The target is an ANTAR domain-containing protein from an unclassified Streptomyces.

Target sequence: MQPDACEPQSAPDATEASEAQAALETEIARLRDSMGARAGIDQAVGVILTMGRMTPAEAWDVLREVSMRTDVTVRQVARQLVEYARSGELPRPVRDELERQVMRRGPDGR

Starting nanobody, numbered sequentially along the chain: DVQLQESGGGLVQAGGSLRLSCAASGSLSSFDPVGWWRQAPGKEREFVARIKSDGSTDLADSVKGRFTISIDSAENTLALQMNRLKPEDTAVYYCFAFGINLYWGQGTQVTVSS

Computed backbone of the complex, before any changes:
């Protein structure tokens, strides 16, 4: 590996520290958003699991199929499902497709 | 927990009629939609009919014009009127109530003889 131009590094001045802090804060925000999206997806899988008493793999398939057939991203479907669990509200296109997918797979009661 | 119990199934000759009922232990108005699915031997469960919270109904193409779905709010029961029955309508019929929790009944057998 060749190092980039090796210049002596001085202590960062106040401007460089401010820019580094802003860059770090930006990256932390990006990571929190990514973690929140993954947590939302996991929560949505949990919601689906209780509807049809299906396996986690099947619940993931439901989430994916709803996303594909409604042309709504997986993240957005997941956000809507988490809100559905909290408020009972779900946009009609996603609600209709969720119903179809869950009911094809899972009888009630194991 | 809501419990759903179907009744009204049985043996009927082709061309005949049956009325299925589904009694619920909790208010059916809390669900959107409520309705019926069926499963014939060796086949996947298939949609039959549903009522949405706005009162609109949907029926599978195979039963349109022959089946009617309704709710009796006073009795808190869901009904499926099945007319001009055909042998291909033979199946176990399940009522369902869809919400944050999904409930199914135990099923009632409908057999249509030719």
């Amino acid at each position: 590996m060749q190092p980039d131009a090796c210049e002596p590094q001085s202590a960062p001045d106040a401007t460089e520290a401010s820019e580094a802090q802003a860059a770090l804060e930006t990256e932390i925000a990006r990571l929190r958003d990514s973690m929140g999206a993954r947590a939302g997806i996991d929560q949505a899988v949990g919601v689906i699991l209780t509807m049809g008493r299906m396996t986690p793999a099947e619940a993931w398939d439901v989430l994916r199929e709803v996303s594909m057939r409604t042309d709504v991203t997986v993240r957005q479907v997941a956000r809507q499902l988490v809100e559905y669990a909290r408020s009972g509200e779900l946009p009609r296109p996603v609600r209709d497709e969720l119903e179809r997918q869950v009911m094809r797979r899972g009888p009630d009661g194991r | 927990d809501v419990q759903l119990q179907e009744s009204g199934g049985g043996l009927v000759q082709a061309g005949g009629s049956l009325r299925l009922s589904c009694a619920a232990s909790g208010s059916l108005s809390s669900f959107d939609p409520v309705g019926w699915w069926r499963q014939a031997p060796g086949k996947e469960r298939e949609f039959v009919a549903r009522i949405k919270s706005d009162g609109s109904t949907d029926l599978a193409d195979s039963v349109k014009g022959r089946f009617t779905i309704s709710i009796d709010s006073a009795e808190n029961t869901l009904a499926l009127q099945m007319n001009r029955l055909k042998p291909e309508d033979t199946a176990v019929y399940y009522c369902f109530a869809f919400g944050i929790n999904l409930y199914w009944g135990q099923g009632t057998q409908v057999t249509v003889s030719s």

All structures are computed, and each change in binding reflects how a structure prediction model rates that variant's interface, not a measurement.

The first candidate, Lys52Arg/Ile100Leu, has higher predicted affinity than the starting nanobody and becomes the baseline. The starting design cannot be placed reliably on the target, whereas this one can. In CDR2, Arg52 forms a salt bridge with target Asp96 and lies against target Arg92 despite their shared charge. In CDR3, Leu100 rests on target Tyr84 and Ala85. Either the polar or the hydrophobic contact could underlie the gain, since the substitutions arrive together.

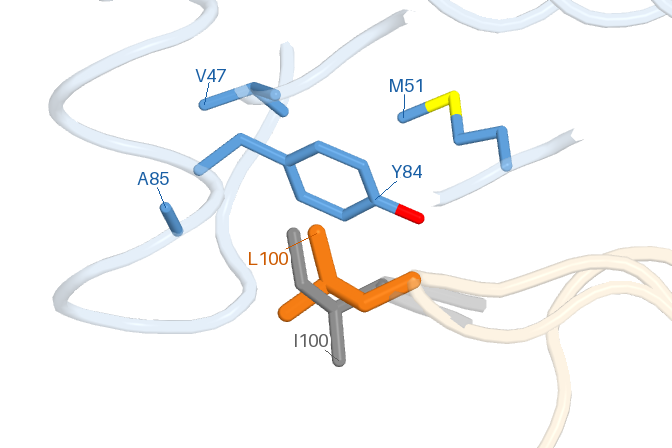
Ile100Leu beside target Val47, Met51, Tyr84 and Ala85, with the old side chain in gray, the new one in orange and target residues in blue. Dashes in these pictures mark polar contacts in a single prediction; the text goes by what most predictions agree on, which may be fewer bonds.

Asp32Asn, in CDR1, leaves predicted affinity about the same, and the baseline stands. The neutral amide gives up the salt bridge to target Arg95 but still lies against that residue and hydrogen-bonds to it through the binder's backbone. The negative charge therefore appears dispensable.

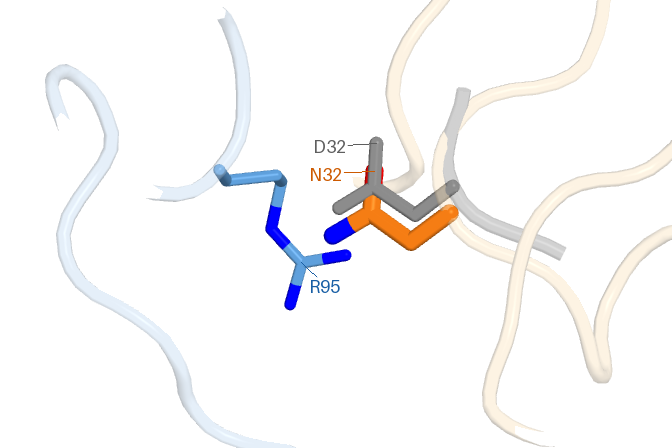
Asp32Asn beside target Arg95.

Asp54Tyr/Phe98Arg is expected to be a much weaker binder and is discarded. In the baseline, CDR2 Asp54 forms a salt bridge with target Arg92, and CDR3 Phe98 sits against target Leu98 and Glu99. With the acid removed and the ring replaced by a charged chain, the model finds no dependable binding arrangement. Either loss could be responsible.

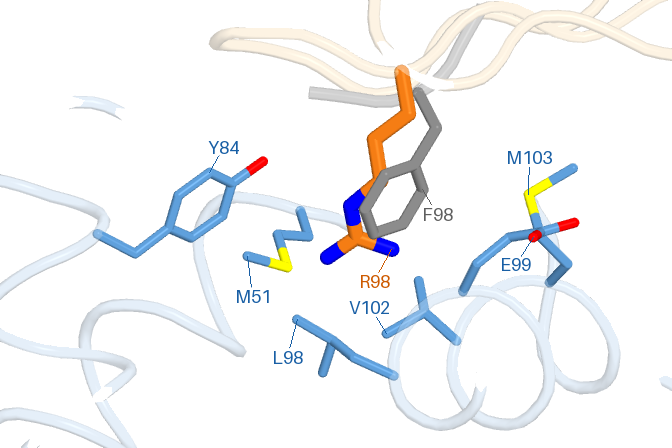
Phe98Arg, laid onto the earlier design's binding arrangement, with target Met51, Tyr84, Leu98, Glu99, Val102 and Met103.

Pro33Ser, in CDR1, is computed to be favorable and joins the baseline. Proline only grazes target Glu99, while serine hydrogen-bonds to it, plausibly because this carboxylate benefits from a nearby donor. The neighbors adjust as well: binder Arg50 settles against Glu99, and binder Asp32 exchanges its backbone hydrogen bond to target Arg95 for a hydrogen bond to target Tyr84.

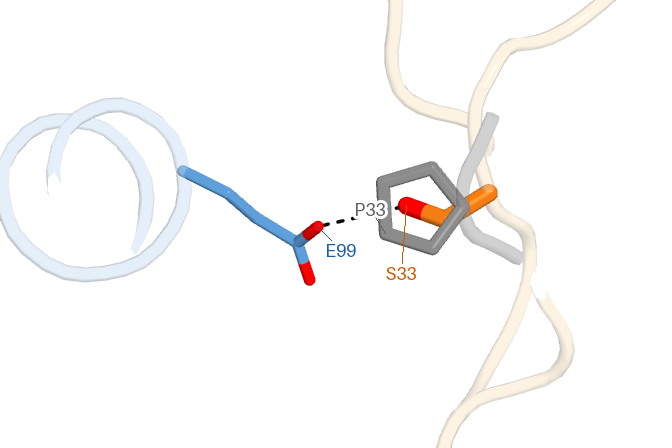
Pro33Ser beside target Glu99.

Predicted affinity is lower for Asp32Asn/Leu102Phe, which is not kept. Asn32 returns to the backbone bond with target Arg95 and leaves Tyr84. In CDR3, Leu102 contacts target Met51 and Met103; phenylalanine also reaches target Glu99 and Val102 and makes a main-chain hydrogen bond with Met51. However, binder Leu100 loses its backbone bond to Tyr84, and binder Arg50 no longer rests on Glu99. Because Asp32Asn alone was harmless on the previous baseline, the bulkier ring is the likelier cause.

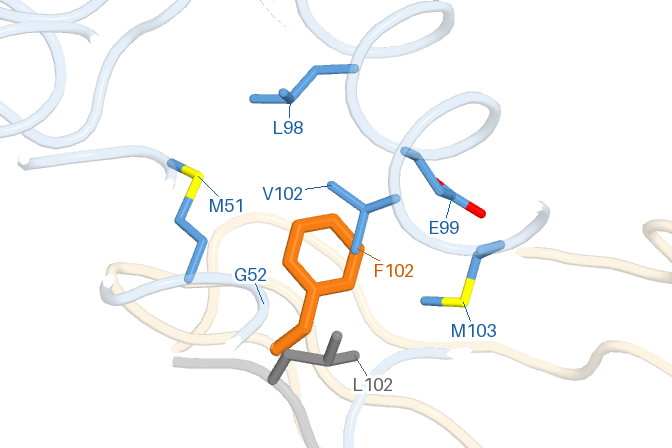
Leu102Phe among target Met51, Gly52, Leu98, Glu99, Val102 and Met103.

Leu100Tyr is predicted to be harmful, so leucine stays. Tyrosine preserves the contacts with target Tyr84 and Ala85, including the backbone hydrogen bond, and extends to target Val47. Elsewhere, framework Arg45 loses contact with target Gly106. A polar hydroxyl may suit this largely nonpolar patch poorly, although the contacts give no clear explanation.

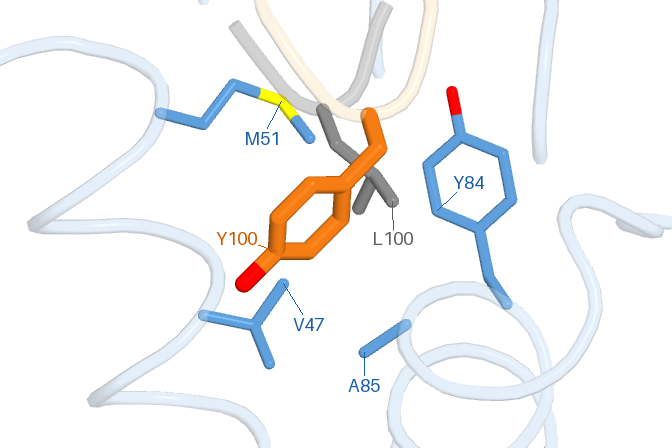
Leu100Tyr beside target Val47, Met51, Tyr84 and Ala85.

Ser56Glu/Leu100Tyr is also expected to be a weaker binder and is set aside. CDR2 Ser56 is only marginally in contact with target Arg92, and glutamate forms a salt bridge there. Tyr100 makes the same contacts as it does alone, so the added charge pair apparently fails to offset the tyrosine's cost.

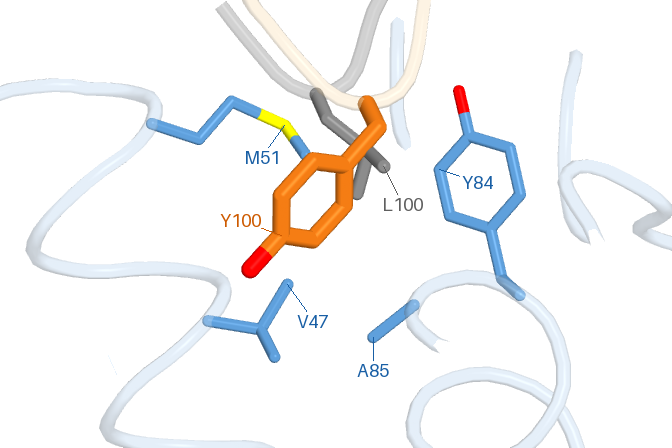
Leu100Tyr, here combined with Ser56Glu, beside target Val47, Met51, Tyr84 and Ala85.

Gly99Arg, in CDR3, is computed to be unfavorable, and glycine is retained. Glycine makes only glancing contact with target Met51 and Tyr84. Arginine reaches out to hydrogen-bond with the backbone of target Gly88, while binder Arg50 loses its packing against target Glu99. The loop may depend on glycine's small size or backbone freedom more than it gains from a new bond.

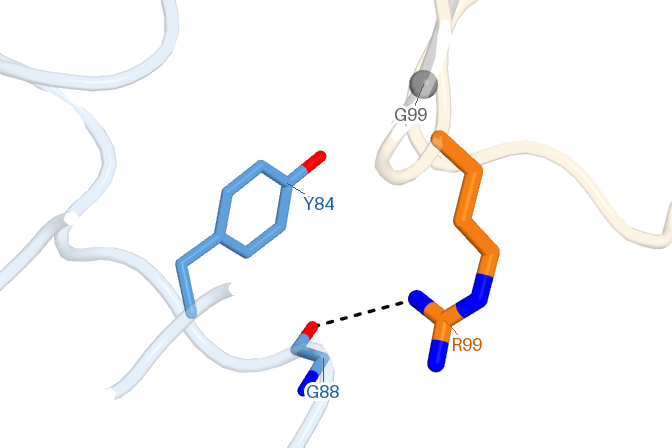
Gly99Arg beside target Tyr84 and Gly88.

Phe96His, in CDR3, is predicted to be harmless but brings no gain and is not adopted. Phenylalanine lies against target Glu99 and Met103. Histidine keeps the methionine contact and hydrogen-bonds to the glutamate instead, which seems an even exchange at a site with both polar and nonpolar neighbors.

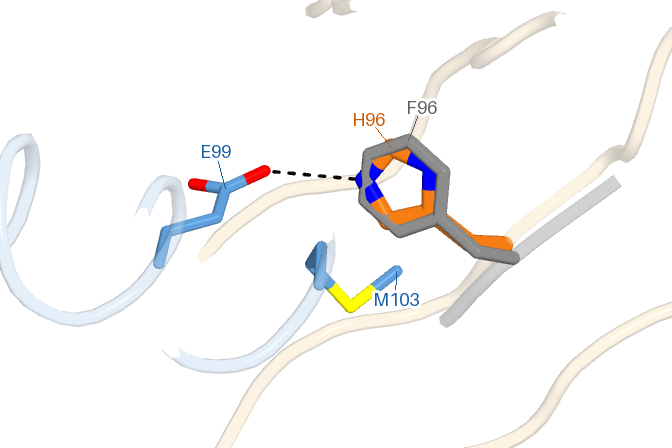
Phe96His beside target Glu99 and Met103.

With Arg52Lys/Leu100Phe, predicted affinity is essentially unchanged, as is the baseline. Lysine maintains the salt bridge to target Asp96, which binder Arg50 now also engages. Phe100 contacts target Val47, Tyr84 and Ala85 just as tyrosine did. This fits the idea that tyrosine's hydroxyl was the liability, though the accompanying lysine prevents a clean comparison.

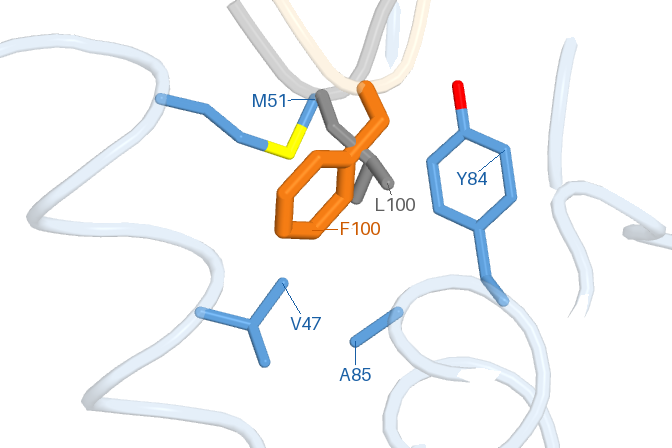
Leu100Phe beside target Val47, Met51, Tyr84 and Ala85.

Ser56Tyr is computed to be neutral and is not carried forward. Like serine, the much larger ring only brushes target Arg92, suggesting that this position lies at the rim of the interface, where extra bulk has little to engage.

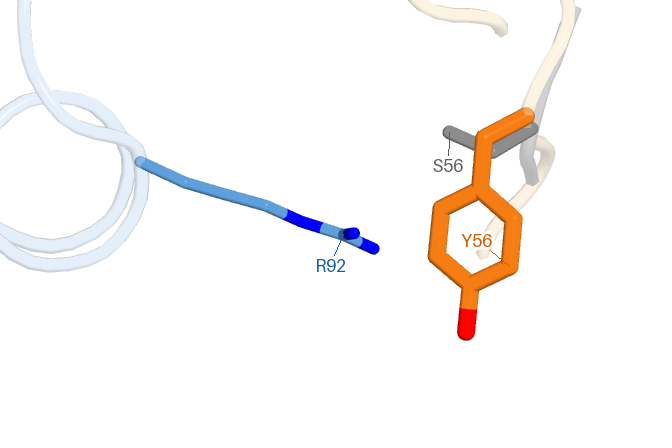
Ser56Tyr beside target Arg92.

Leu102Ala is expected to be a much stronger binder and becomes the baseline. Alanine still contacts target Met51 and Met103, and its backbone now hydrogen-bonds to the main chain of Met51 and to target Arg53. Framework Trp104 also gains a hydrogen bond to the backbone of Met103. The smaller side chain probably lets this end of CDR3 seat more closely. The Met51 bond alone is unlikely to explain the gain, since the unfavorable Phe102 candidate made it too.

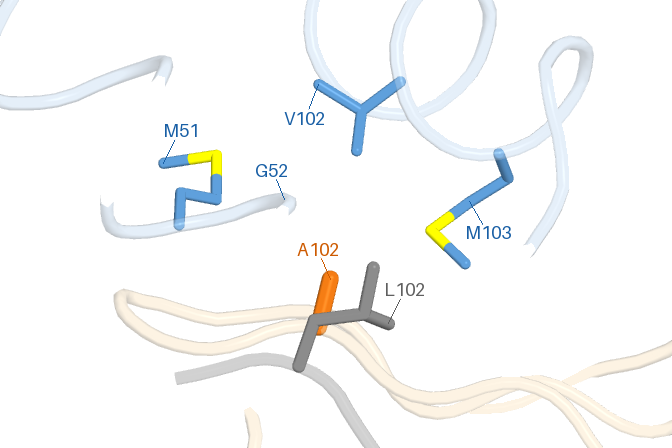
Leu102Ala among target Met51, Gly52, Val102 and Met103.

Ser56Glu on its own has no appreciable effect on predicted affinity, and serine stays. In this baseline Ser56 already hydrogen-bonds to target Arg92, and glutamate converts that to a salt bridge. With binder Asp54 also available to pair with Arg92, another acid may be redundant.

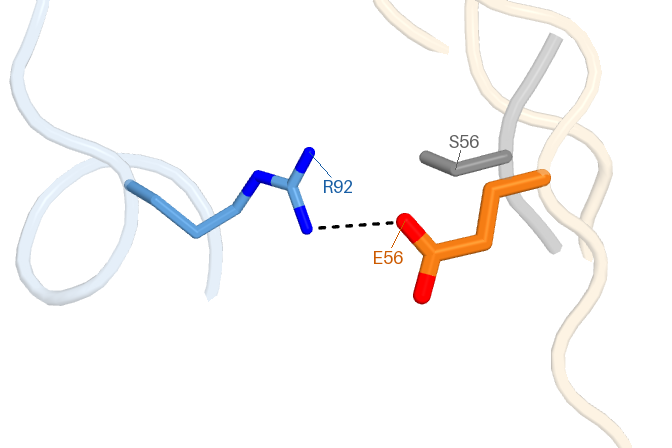
Ser56Glu beside target Arg92.

Phe96Arg/Tyr103Phe is predicted to be very harmful and is dropped. The nanobody binds differently in the model: Arg96 pairs with target Asp71, abandoning the phenylalanine's contacts with target Glu99 and Met103. CDR3 Tyr103 had only skimmed target Arg53 and Met103, and Phe103 has no consistent partner. A long cation may fit poorly beside the methionine, but the two substitutions are not separated.

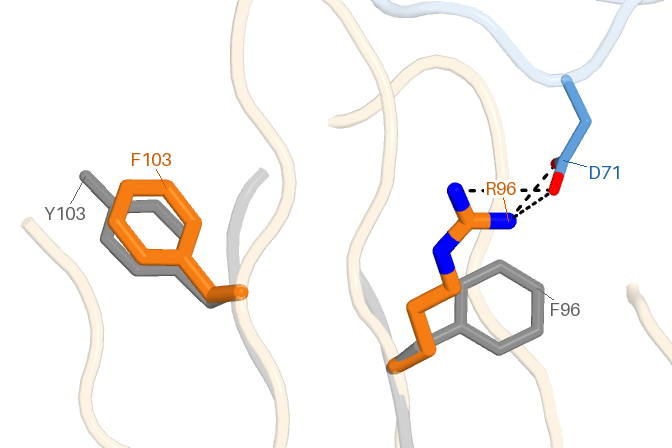
Phe96Arg/Tyr103Phe near target Asp71, with the old binder laid onto the new binding arrangement.

Phe96Leu yields about the same predicted affinity and is not taken up. Leucine retains the contact with target Met103 and gives up the one with target Glu99. Together with the histidine result, this suggests that covering the methionine matters more than having a particular ring.

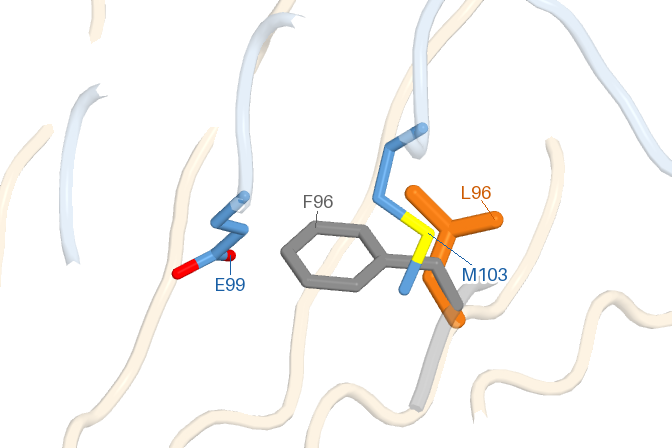
Phe96Leu beside target Glu99 and Met103.

For Gly99Lys, predicted affinity is lower, and the baseline holds. Lysine makes only faint contact with target Tyr84 and Gly88. Meanwhile, binder Asp32 stops packing against Tyr84, binder Leu100 leaves target Ala85, and binder Ala102 loses its bond to target Arg53. As with arginine, a side chain here seems to unsettle neighboring contacts.

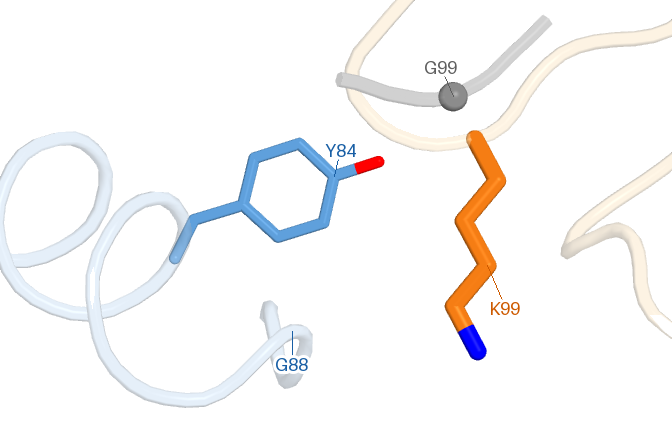
Gly99Lys beside target Tyr84 and Gly88.

Gly99Leu/Tyr103Met is computed to be highly unfavorable and is rejected. Neither new side chain engages the target more than slightly. Hydrogen bonds disappear between binder Leu100 and target Tyr84, binder Ala102 and target Arg53, and binder Trp104 and target Met103. Leu99 is a plausible cause given the other results at that position, but replacing Tyr103 may contribute.

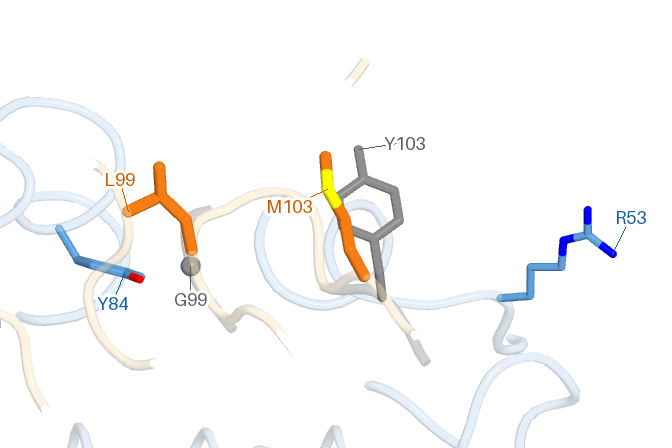
Gly99Leu/Tyr103Met beside target Arg53 and Tyr84.

Asp32Asn, applied to the current baseline, is predicted to be harmless and is not retained. Asparagine reproduces aspartate's hydrogen bond to target Tyr84 and its packing against Tyr84 and Arg95. Shape and hydrogen bonding again appear to count for more than charge.

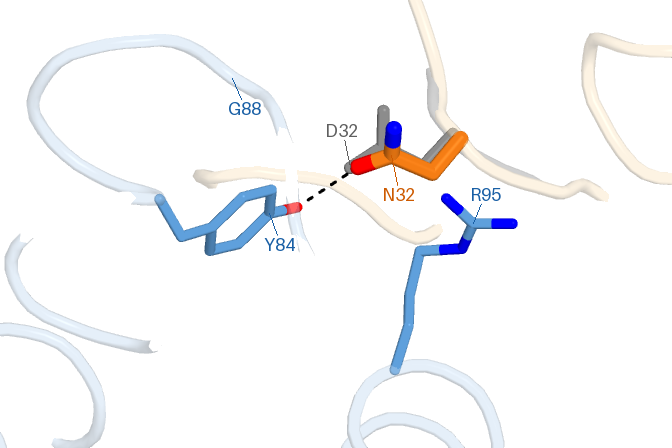
Asp32Asn beside target Tyr84, Gly88 and Arg95.

Gly99Trp is expected to be a far weaker binder, so glycine remains. Trp99 forms a backbone hydrogen bond to target Tyr84, but binder Asp32 no longer lies against that tyrosine, and binder Ala102 and Trp104 lose their bonds to target Arg53 and Met103, respectively. Since an uncharged residue also does harm, bulk or lost backbone freedom explains this position better than charge does.

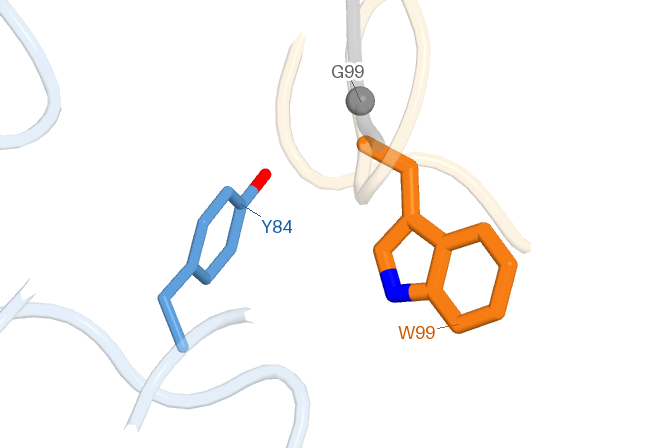
Gly99Trp beside target Tyr84.

The best design overall is Pro33Ser/Lys52Arg/Ile100Leu/Leu102Ala, with a confidently modelled interface and much higher predicted affinity than the starting nanobody.

Final sequence: DVQLQESGGGLVQAGGSLRLSCAASGSLSSFDSVGWWRQAPGKEREFVARIRSDGSTDLADSVKGRFTISIDSAENTLALQMNRLKPEDTAVYYCFAFGLNAYWGQGTQVTVSS

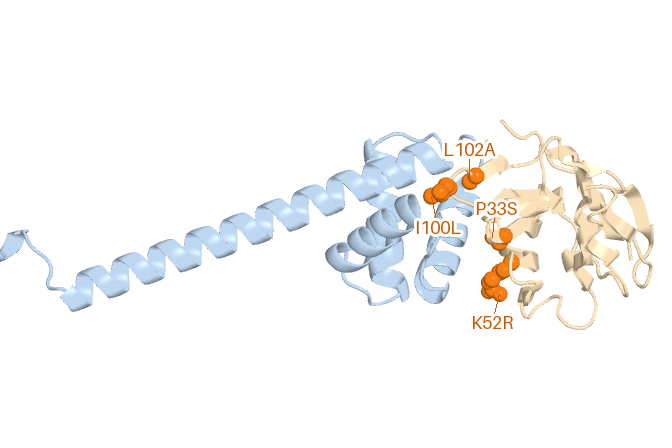
The final complex, with the target in pale blue, the binder in pale orange and side chains that differ from the start as orange spheres.

The predictions favor a binder that covers the target's nonpolar helical surface while holding the CDR3 backbone close to it. Binder Phe98 lies against target Met51, Leu98, Glu99, Val102 and Met103, and framework Trp37 and Trp104 add to the cover on Met103. Binder position 96 accepts phenylalanine, leucine or histidine against that methionine. Position 100 favors leucine, or possibly phenylalanine, against target Tyr84 and Ala85. Small residues matter as much: the predictions favor glycine at binder position 99 and alanine at 102, whose backbone bonds to target Met51 and Arg53.

On the charged part of the target, the predictions favor a small hydrogen-bond donor at binder position 33 for Glu99, and arginine or lysine at 52 for Asp96. Binder Arg50 pairs with both of those acids, and binder Asp54 with target Arg92. Position 32 takes aspartate or asparagine against target Tyr84 and Arg95, while 56 tolerates varied side chains without benefit.

The predictions argue against side chains at binder position 99, bulk at 102 and tyrosine at 100. Arginine at 96 or 98 and replacement of Asp54 or Tyr103 are also suspect, though each appears only in a paired substitution. An added salt bridge or larger contact area does not by itself raise predicted affinity, particularly when it comes at the expense of the hydrogen bonds along CDR3.